The target is a DUF2262 domain-containing protein from Myroides: MKVGLKDFRGSDYDEDILEMDYCFGQQEINICMYCSVEETEEVLREVNQLLVQLEQYDSQAKKHIAEELYLVYSRGIERLSEQQFLSDLNLLSLCFTGHQNVEFSYEGGAYFGSHILSIELIEGKFDRHVAMNG

The starting design is an 83-residue minibinder: FLLIDYEPLSPDRLRVEIHDLDDRVTRIYQVHPRTGEILAYRELDADGVQIGDLDTVPYTVRPHRFRDDEEGRPQYVVNARPQ

Modelled complex:
């Protein structure tokens, strides 16, 4: 589904951020553009390009998260499969900062409490490091 | 992976801590929350002894305020980026 600039609103948190709600499967996610006015048309193009393949990017991001975290966290949880681990990760937001840089943020479900898990797509490629915030 | 905690010190200064898997602080940043400018940095060894400073920063951290909690406190996502 293609989105336009009029679907975005100014952020209550930061005047440099435009954001919108977007339906992804059964969940609602936040899409934000953190860029200057001059960059907005290009970043919007990046948003629409990524949204065409969002299912694939979501899967790739979760794979990277599992590569770093699954074994560490599954040692303390009896009979946790990788598939159960992945199914509890819910995409929360996408933040576009221009130059094909996109921050993916995940709510960690039952296994991560209130932590937010994030990974960045940098110049079109996923960063190998996952950040756990909270 | 990185374990990251943060604490707003002022509207222009966010303290960001990187922890290891034993929950020991290994790096402490103070950054501008909107620009990511590094205002202060300390790197600590396993005994808490400083082994690095602003001249030895290995990567930047970029905070993004994306919501407030139920009490109105800012919630950030913080990521590390190579320099």

The site lies mostly on target strands, where Tyr34, Leu92, Cys95 and Ile116 mix with the acidic Glu103, Glu107 and Glu120. It also includes the target's final stretch, Arg128 to Gly134, the helical Glu68 and Leu69, and Tyr13 in a loop.

All structures and outcomes here are computed predictions, untested by experiment. Every mutation is in the binder, and each design is built on and compared with the best so far, called the reference. The first reference is the starting design, which has no reliable placement on the target.

What does Phe1Val/Asp68Asn do? It shrinks the binder's first residue and removes a charge from strand 5. Neither original residue has contacts that can be assigned.

Result: Predicted binding is about the same, and the reference stays. The binder's position remains uncertain, so contacts offer no explanation.

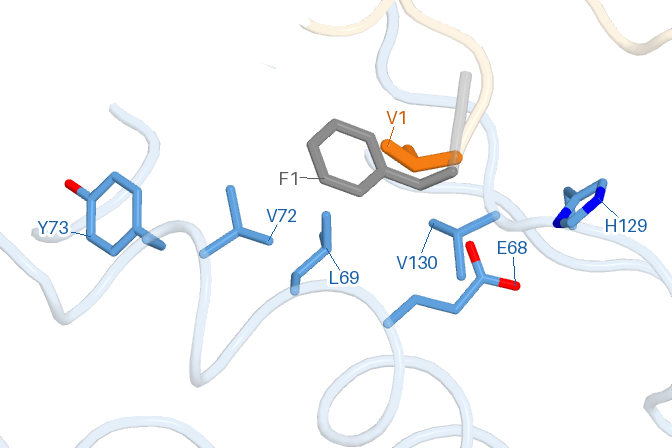
Phe1Val near target Glu68, Leu69 and Val130, with the old side chain gray, the new one orange and target residues blue. Dashes in these pictures mark polar contacts in a single prediction; some don't hold up in repeat predictions, and the text doesn't count them.

How does Leu2Phe/Val78Lys fare? Two aliphatic residues with unknown contacts give way to a ring on strand 1 and a positive charge on strand 6.

Result: The calculation disfavors the pair. With no dependable structure before or after, the cause is unclear.

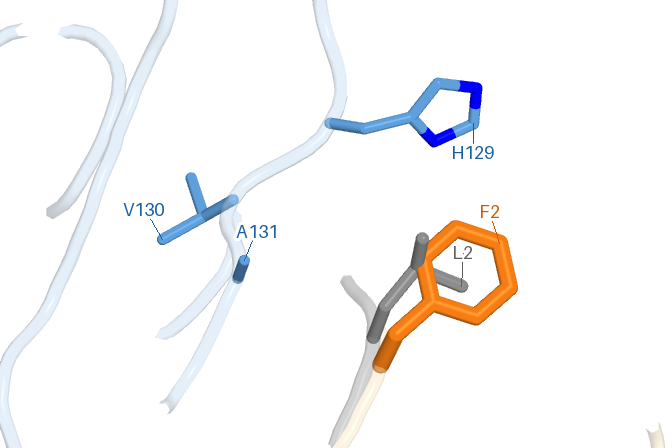
Leu2Phe beside target His129, Val130 and Ala131.

What about Asp68Val/Tyr76Gln? In the still unplaced binder, an acid on strand 5 becomes hydrophobic and a ring on strand 6 becomes an amide.

Result: Predicted binding is weaker. This design also lacks a settled position, and neither mutation can be singled out.

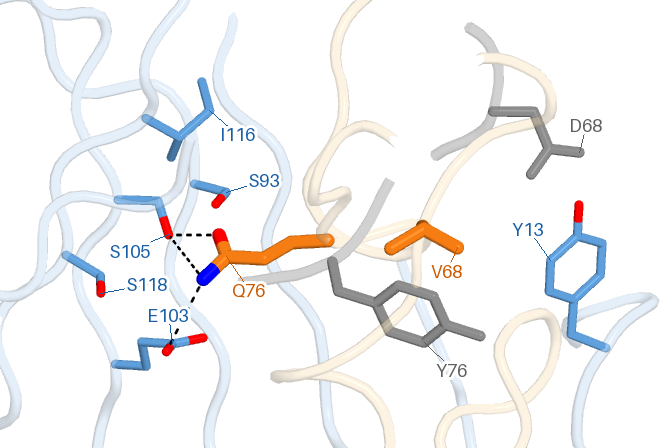
Asp68Val/Tyr76Gln with target Tyr13, Glu103 and Ile116.

What follows from Leu2Met/Arg67Trp? It puts a more flexible side chain on strand 1 and trades a charge on strand 5 for a large ring, again with no contacts to go on.

Result: The modelled interaction gets weaker, and there is no trustworthy geometry to show why.

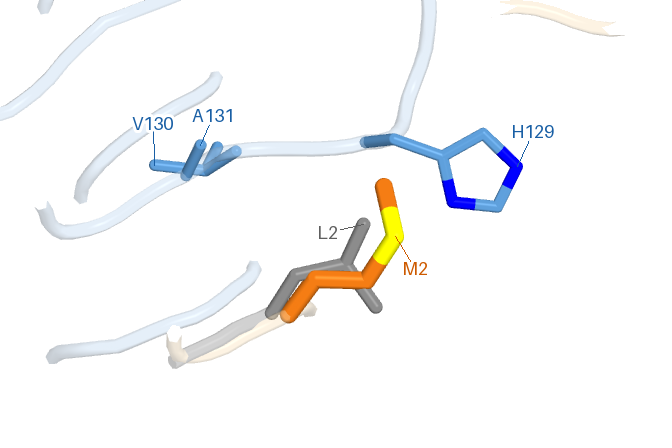
Leu2Met beside target His129, Val130 and Ala131.

What does Phe1Met do alone? The ring at the binder's tip, whose partners are unknown, becomes an unbranched hydrophobic chain.

Result: The modelled interface improves, and this design becomes the reference. The binder now has a defined position, with Met1 resting against target Leu69 and Met132 and its backbone hydrogen bonding to target Glu68. Methionine may fit this spot more easily than a rigid ring.

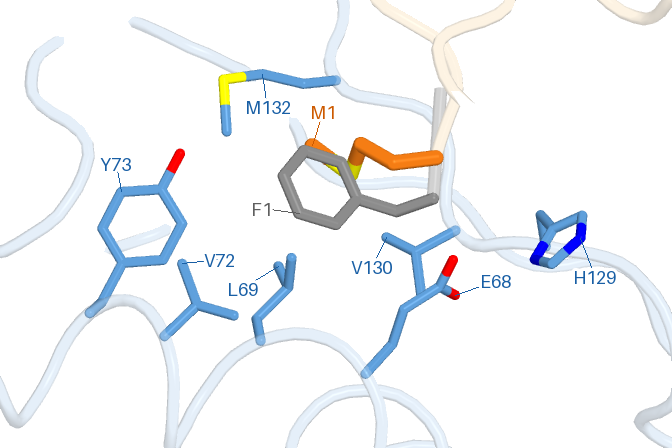
Phe1Met among target Glu68, Leu69, Val130 and Met132.

How does Tyr76Lys/Ala80Tyr affect strand 6? Binder Tyr76 only grazes target Asn133, while the backbone of Ala80 hydrogen bonds to target Arg128.

Result: The pair is predicted to destabilize the complex greatly, and the binder can no longer be placed reliably. A tyrosine may be too large at position 80, or Tyr76 may support the binder's own fold.

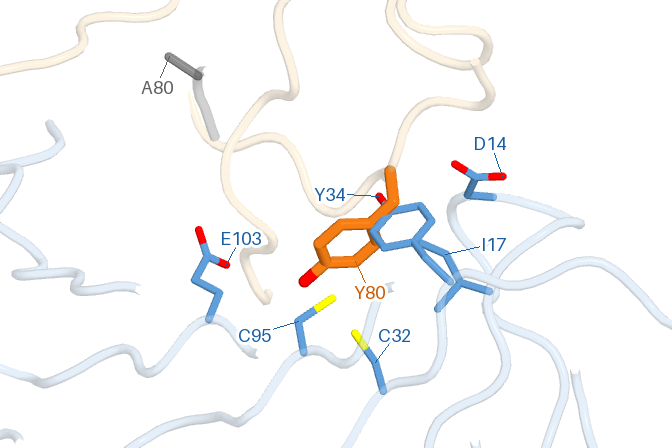
Ala80Tyr, laid onto the reference's pose, with target Tyr34, Cys95 and Glu103.

What happens with Arg67Tyr? This strand 5 arginine makes only faint contact with target Tyr13, Leu92, Glu107 and Ile116.

Result: Predicted binding is weaker, and the placement becomes uncertain. The positive charge probably complements target Glu107, which neither tyrosine nor the earlier tryptophan can do.

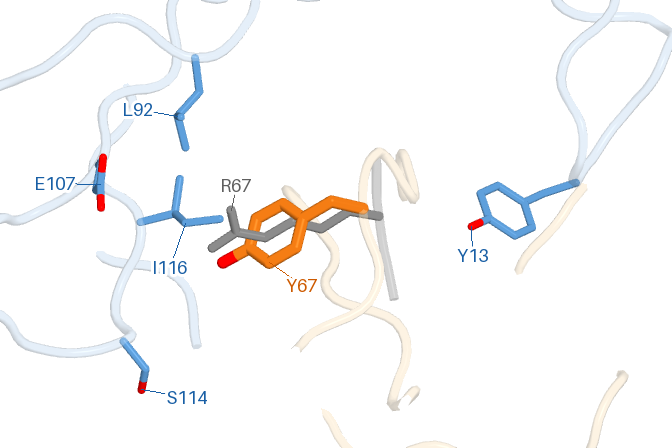
Arg67Tyr with target Tyr13, Leu92, Glu107 and Ile116.

What is the effect of Ile4Val/Asp22Tyr? On strand 1, Ile4 lies against target Ala131 and Asn133 and pairs its backbone with target Met132 and Gly134. The loop residue Asp22 touches and hydrogen bonds to target His129, close to target Glu68.

Result: The modelled interaction gets much stronger, and both mutations are carried forward. Val4 keeps the backbone pairing and the Asn133 contact. Tyr22 lies against target Glu68 and His129, hydrogen bonding to Glu68 and to the backbone of target Arg128 and Val130. Farther away, binder His64 gains a hydrogen bond to target Glu103. Replacing repulsion between two acids with hydrogen bonds is a likely reason, although the share due to Val4 is unknown.

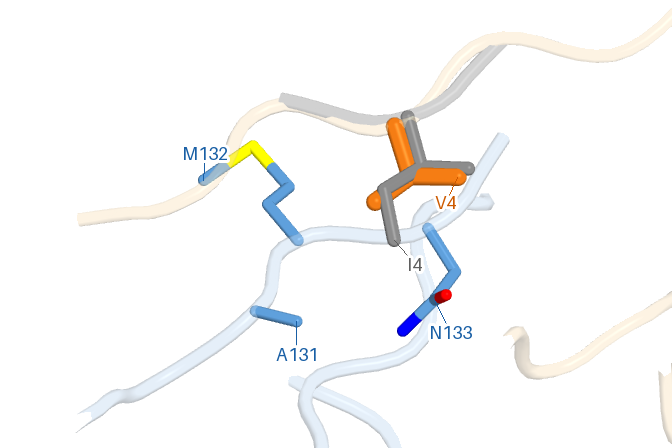
Ile4Val beside target Ala131, Met132 and Asn133.

How does strand 1 respond to the two charges of Val4Glu/Tyr6Lys? Val4 pairs with the target's last residues and touches its Asn133, while Tyr6 rests on target Gly134.

Result: The modelled interface deteriorates sharply, leaving no reliable arrangement. Valine and tyrosine both suit strands, so their replacement may loosen the pairing between the chains.

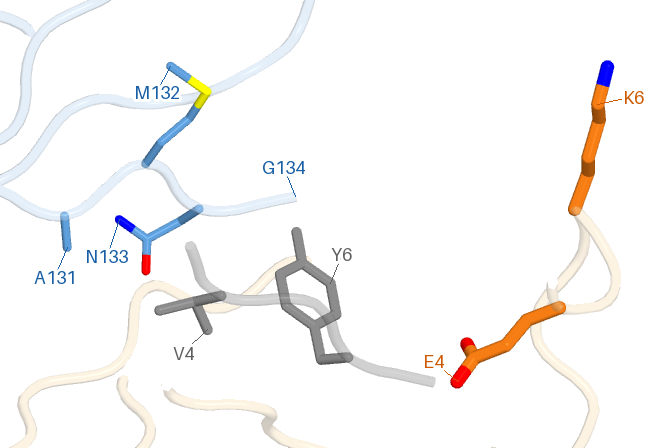
Val4Glu/Tyr6Lys, laid onto the reference's pose, with target Ala131 through Gly134.

What comes of Leu3Phe/Arg62Met? Leu3 on strand 1 sits against target Met132, and Arg62 on strand 5 against target Tyr34.

Result: The calculation strongly disfavors this design and finds no firm position for it. The ring could crowd target Met132, or the lost charge could matter on this acidic face.

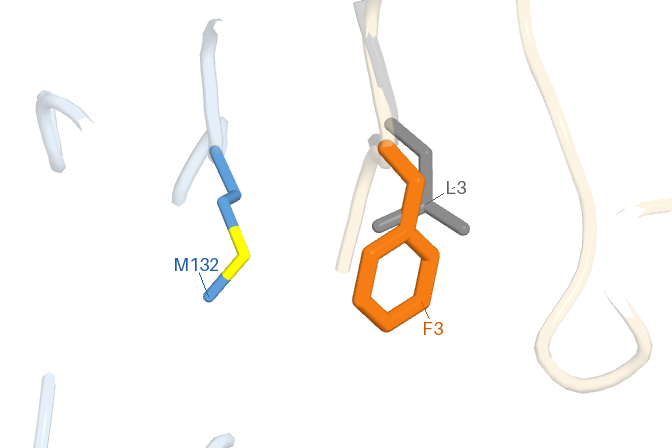
Leu3Phe next to target Met132.

What do the smaller side chains of Met1Val/Phe66Val bring? Met1 now touches target Leu69, Val130 and Met132, and Phe66 on strand 5 covers target Leu92 and Ile116.

Result: Predicted binding is stronger, making this the reference. Val1 keeps the backbone hydrogen bond to target Glu68 and the contact with target Leu69, while Val66 only brushes its neighbors. The reduced packing does not explain the gain. Valine at position 1 brought no change in its earlier combination, so it cannot simply take the credit.

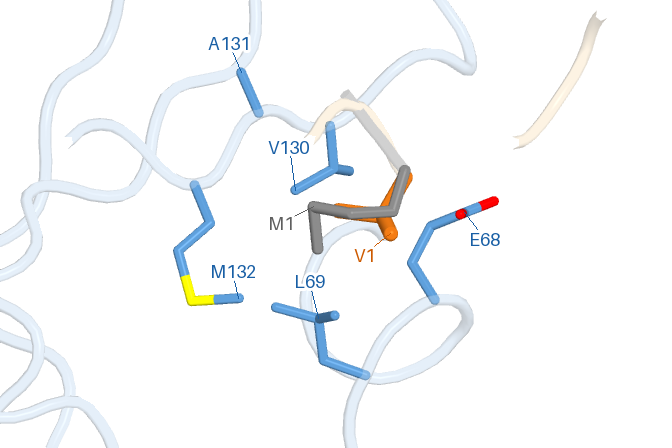
Met1Val with target Glu68, Leu69, Val130 and Met132.

How does Asn79Thr/Ala80Glu compare? On strand 6, Asn79 hydrogen bonds to target Glu103 and touches target Glu120, which Ala80 scarcely reaches.

Result: The pair is predicted to stabilize the complex and joins the reference. Thr79 keeps only the Glu120 contact, Glu80 stays at the margin, and binder Val66 settles against target Leu92. Threonine's preference for strands may help, but the contacts give no clear cause.

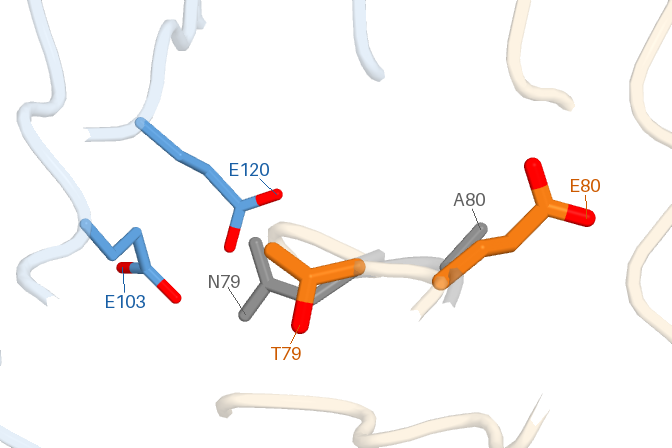
Asn79Thr/Ala80Glu with target Glu103 and Glu120.

What does Asp68Ile do by itself? The binder's Asp68, on strand 5, leans on target Tyr13.

Result: The modelled interaction gets weaker. Ile68 finds no lasting partner, and binder Tyr22 loses its hold on target Glu68 and His129, despite extra packing by binder Val1 and Tyr6. These distant changes suggest that the binder shifts when the aspartate is replaced.

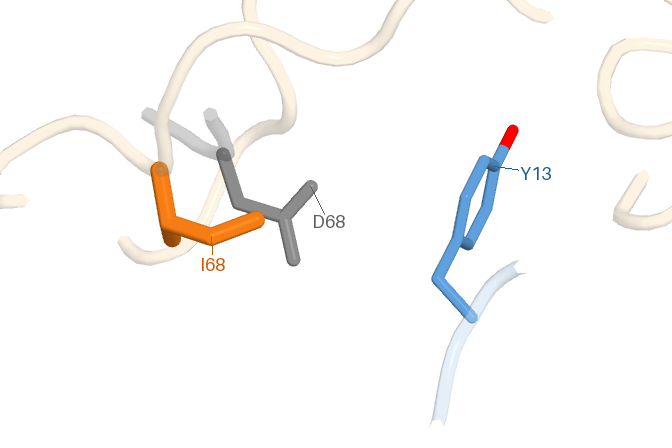
Asp68Ile near target Tyr13.

And Asp68Leu/Val77Ile? Besides replacing the same neighbor of target Tyr13, it enlarges a strand 6 residue nestled among target Glu103, Ile116, Ser118 and Asn133.

Result: Predicted binding is much weaker. Ile77 adds a contact with target Ser105, but Leu68 has no steady partner and binder Tyr22 again lets go of target Glu68 and His129. The pattern resembles Asp68Ile, and extra bulk at position 77 may add to the cost.

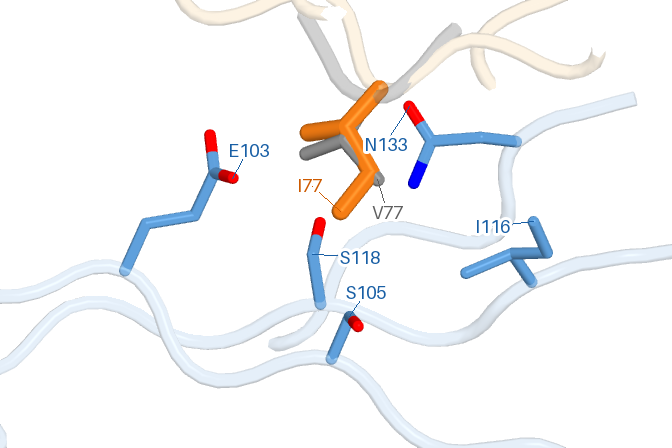
Val77Ile among target Glu103, Ser105, Ile116, Ser118 and Asn133.

Where does Leu2Gln/His64Phe lead? Leu2 pairs its backbone with target Val130 and Met132 and touches target Ala131. His64, on strand 5, lies against target Cys95 and hydrogen bonds to target Glu103.

Result: The modelled interface deteriorates greatly. Gln2 keeps the backbone pairing without the Ala131 contact, Phe64 touches only target Cys32, and binder Tyr22 parts from target Glu68 and His129. Phenylalanine cannot supply histidine's hydrogen bond, which may explain part of the loss.

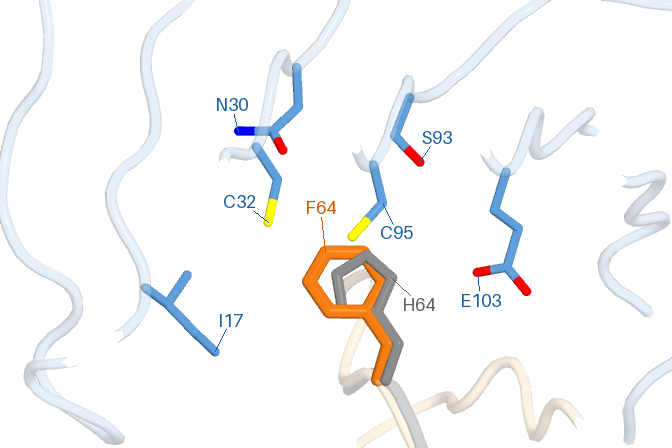
His64Phe with target Cys32, Cys95 and Glu103.

What does Leu2Met/Val4Glu do to strand 1? The two original residues pair with the backbone of target Val130, Met132 and Gly134, and touch target Ala131 and Asn133.

Result: This design is strongly disfavored by the calculation. The pairing survives and a few contacts appear, but the binder loses the Val1 hydrogen bond to target Glu68, the Tyr6 contact with target Gly134, and an Arg62 salt bridge to target Glu103. Both designs containing Glu4 fare far worse, which casts suspicion on it, though neither tests it alone.

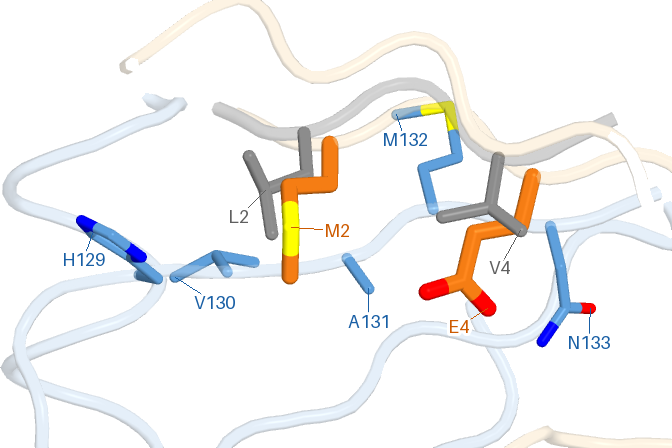
Leu2Met/Val4Glu along target His129 through Asn133.

How do the two arginines of Tyr22Arg/His64Arg fare? Tyr22 hydrogen bonds to target Glu68 and the Val130 backbone while touching target His129, and His64 engages target Cys95 and Glu103.

Result: The pair is predicted to destabilize the complex. Arg64 forms a salt bridge with target Glu103 and a hydrogen bond to target Ser93, but Arg22 holds only target His129, and binder Arg81 leaves target Asn101. Losing the tyrosine's network may outweigh the new charge pair.

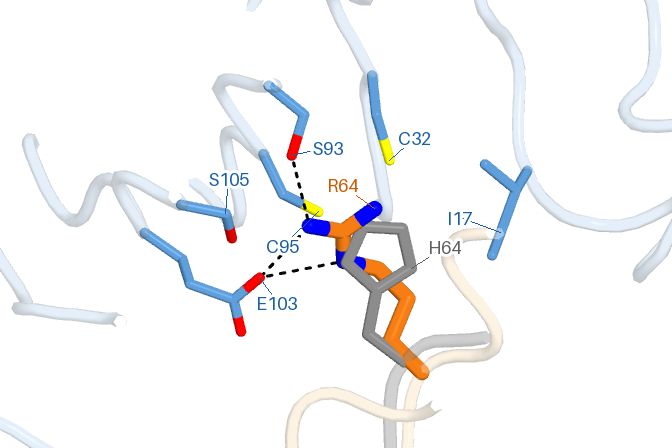
His64Arg with target Ser93, Cys95 and Glu103.

The best design overall carries Phe1Val/Ile4Val/Asp22Tyr/Phe66Val/Asn79Thr/Ala80Glu. Its interface is confidently modelled, and its predicted binding is much stronger than that of the start.

Its sequence is: VLLVDYEPLSPDRLRVEIHDLYDRVTRIYQVHPRTGEILAYRELDADGVQIGDLDTVPYTVRPHRVRDDEEGRPQYVVTERPQ

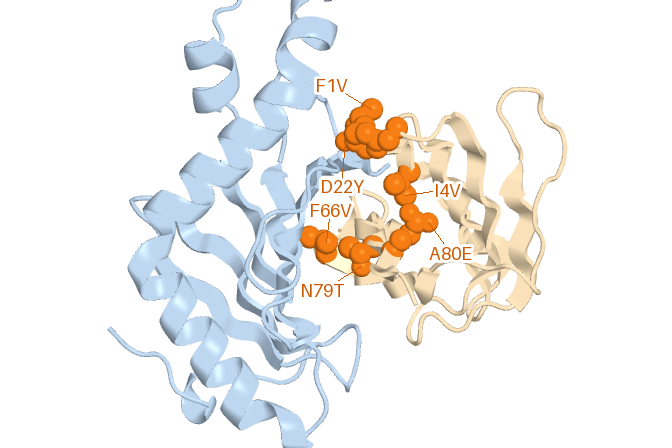
The final complex, with the target pale blue, the binder pale orange and side chains that differ from the start as orange spheres.

What does this target want from a binder? The predictions favor a strand that pairs, through binder positions 2 and 4, with the backbone of target Val130, Met132 and Gly134. Aliphatic side chains suit binder positions 1 to 4. Nearby, they favor tyrosine at position 22 to span target Glu68 and His129, though its benefit is seen only together with Val4.

Across the target's sheet, the favored design meets each acid with a partner: binder Arg62 and His64 for target Glu103, Arg67 for target Glu107, and Arg81 for target Glu120. Compact binder residues Val66, Val77 and Thr79 supply packing, and Asp68 rests on target Tyr13.

Single mutations argue against phenylalanine at binder position 1, tyrosine at 67 and isoleucine at 68. Paired mutations warn, less directly, against charges at 4 and 6, new rings at 2, 3, 64 and 80, and extra bulk at 77. Added contacts alone do not ensure stronger predicted binding, especially when Tyr22 loses its partners.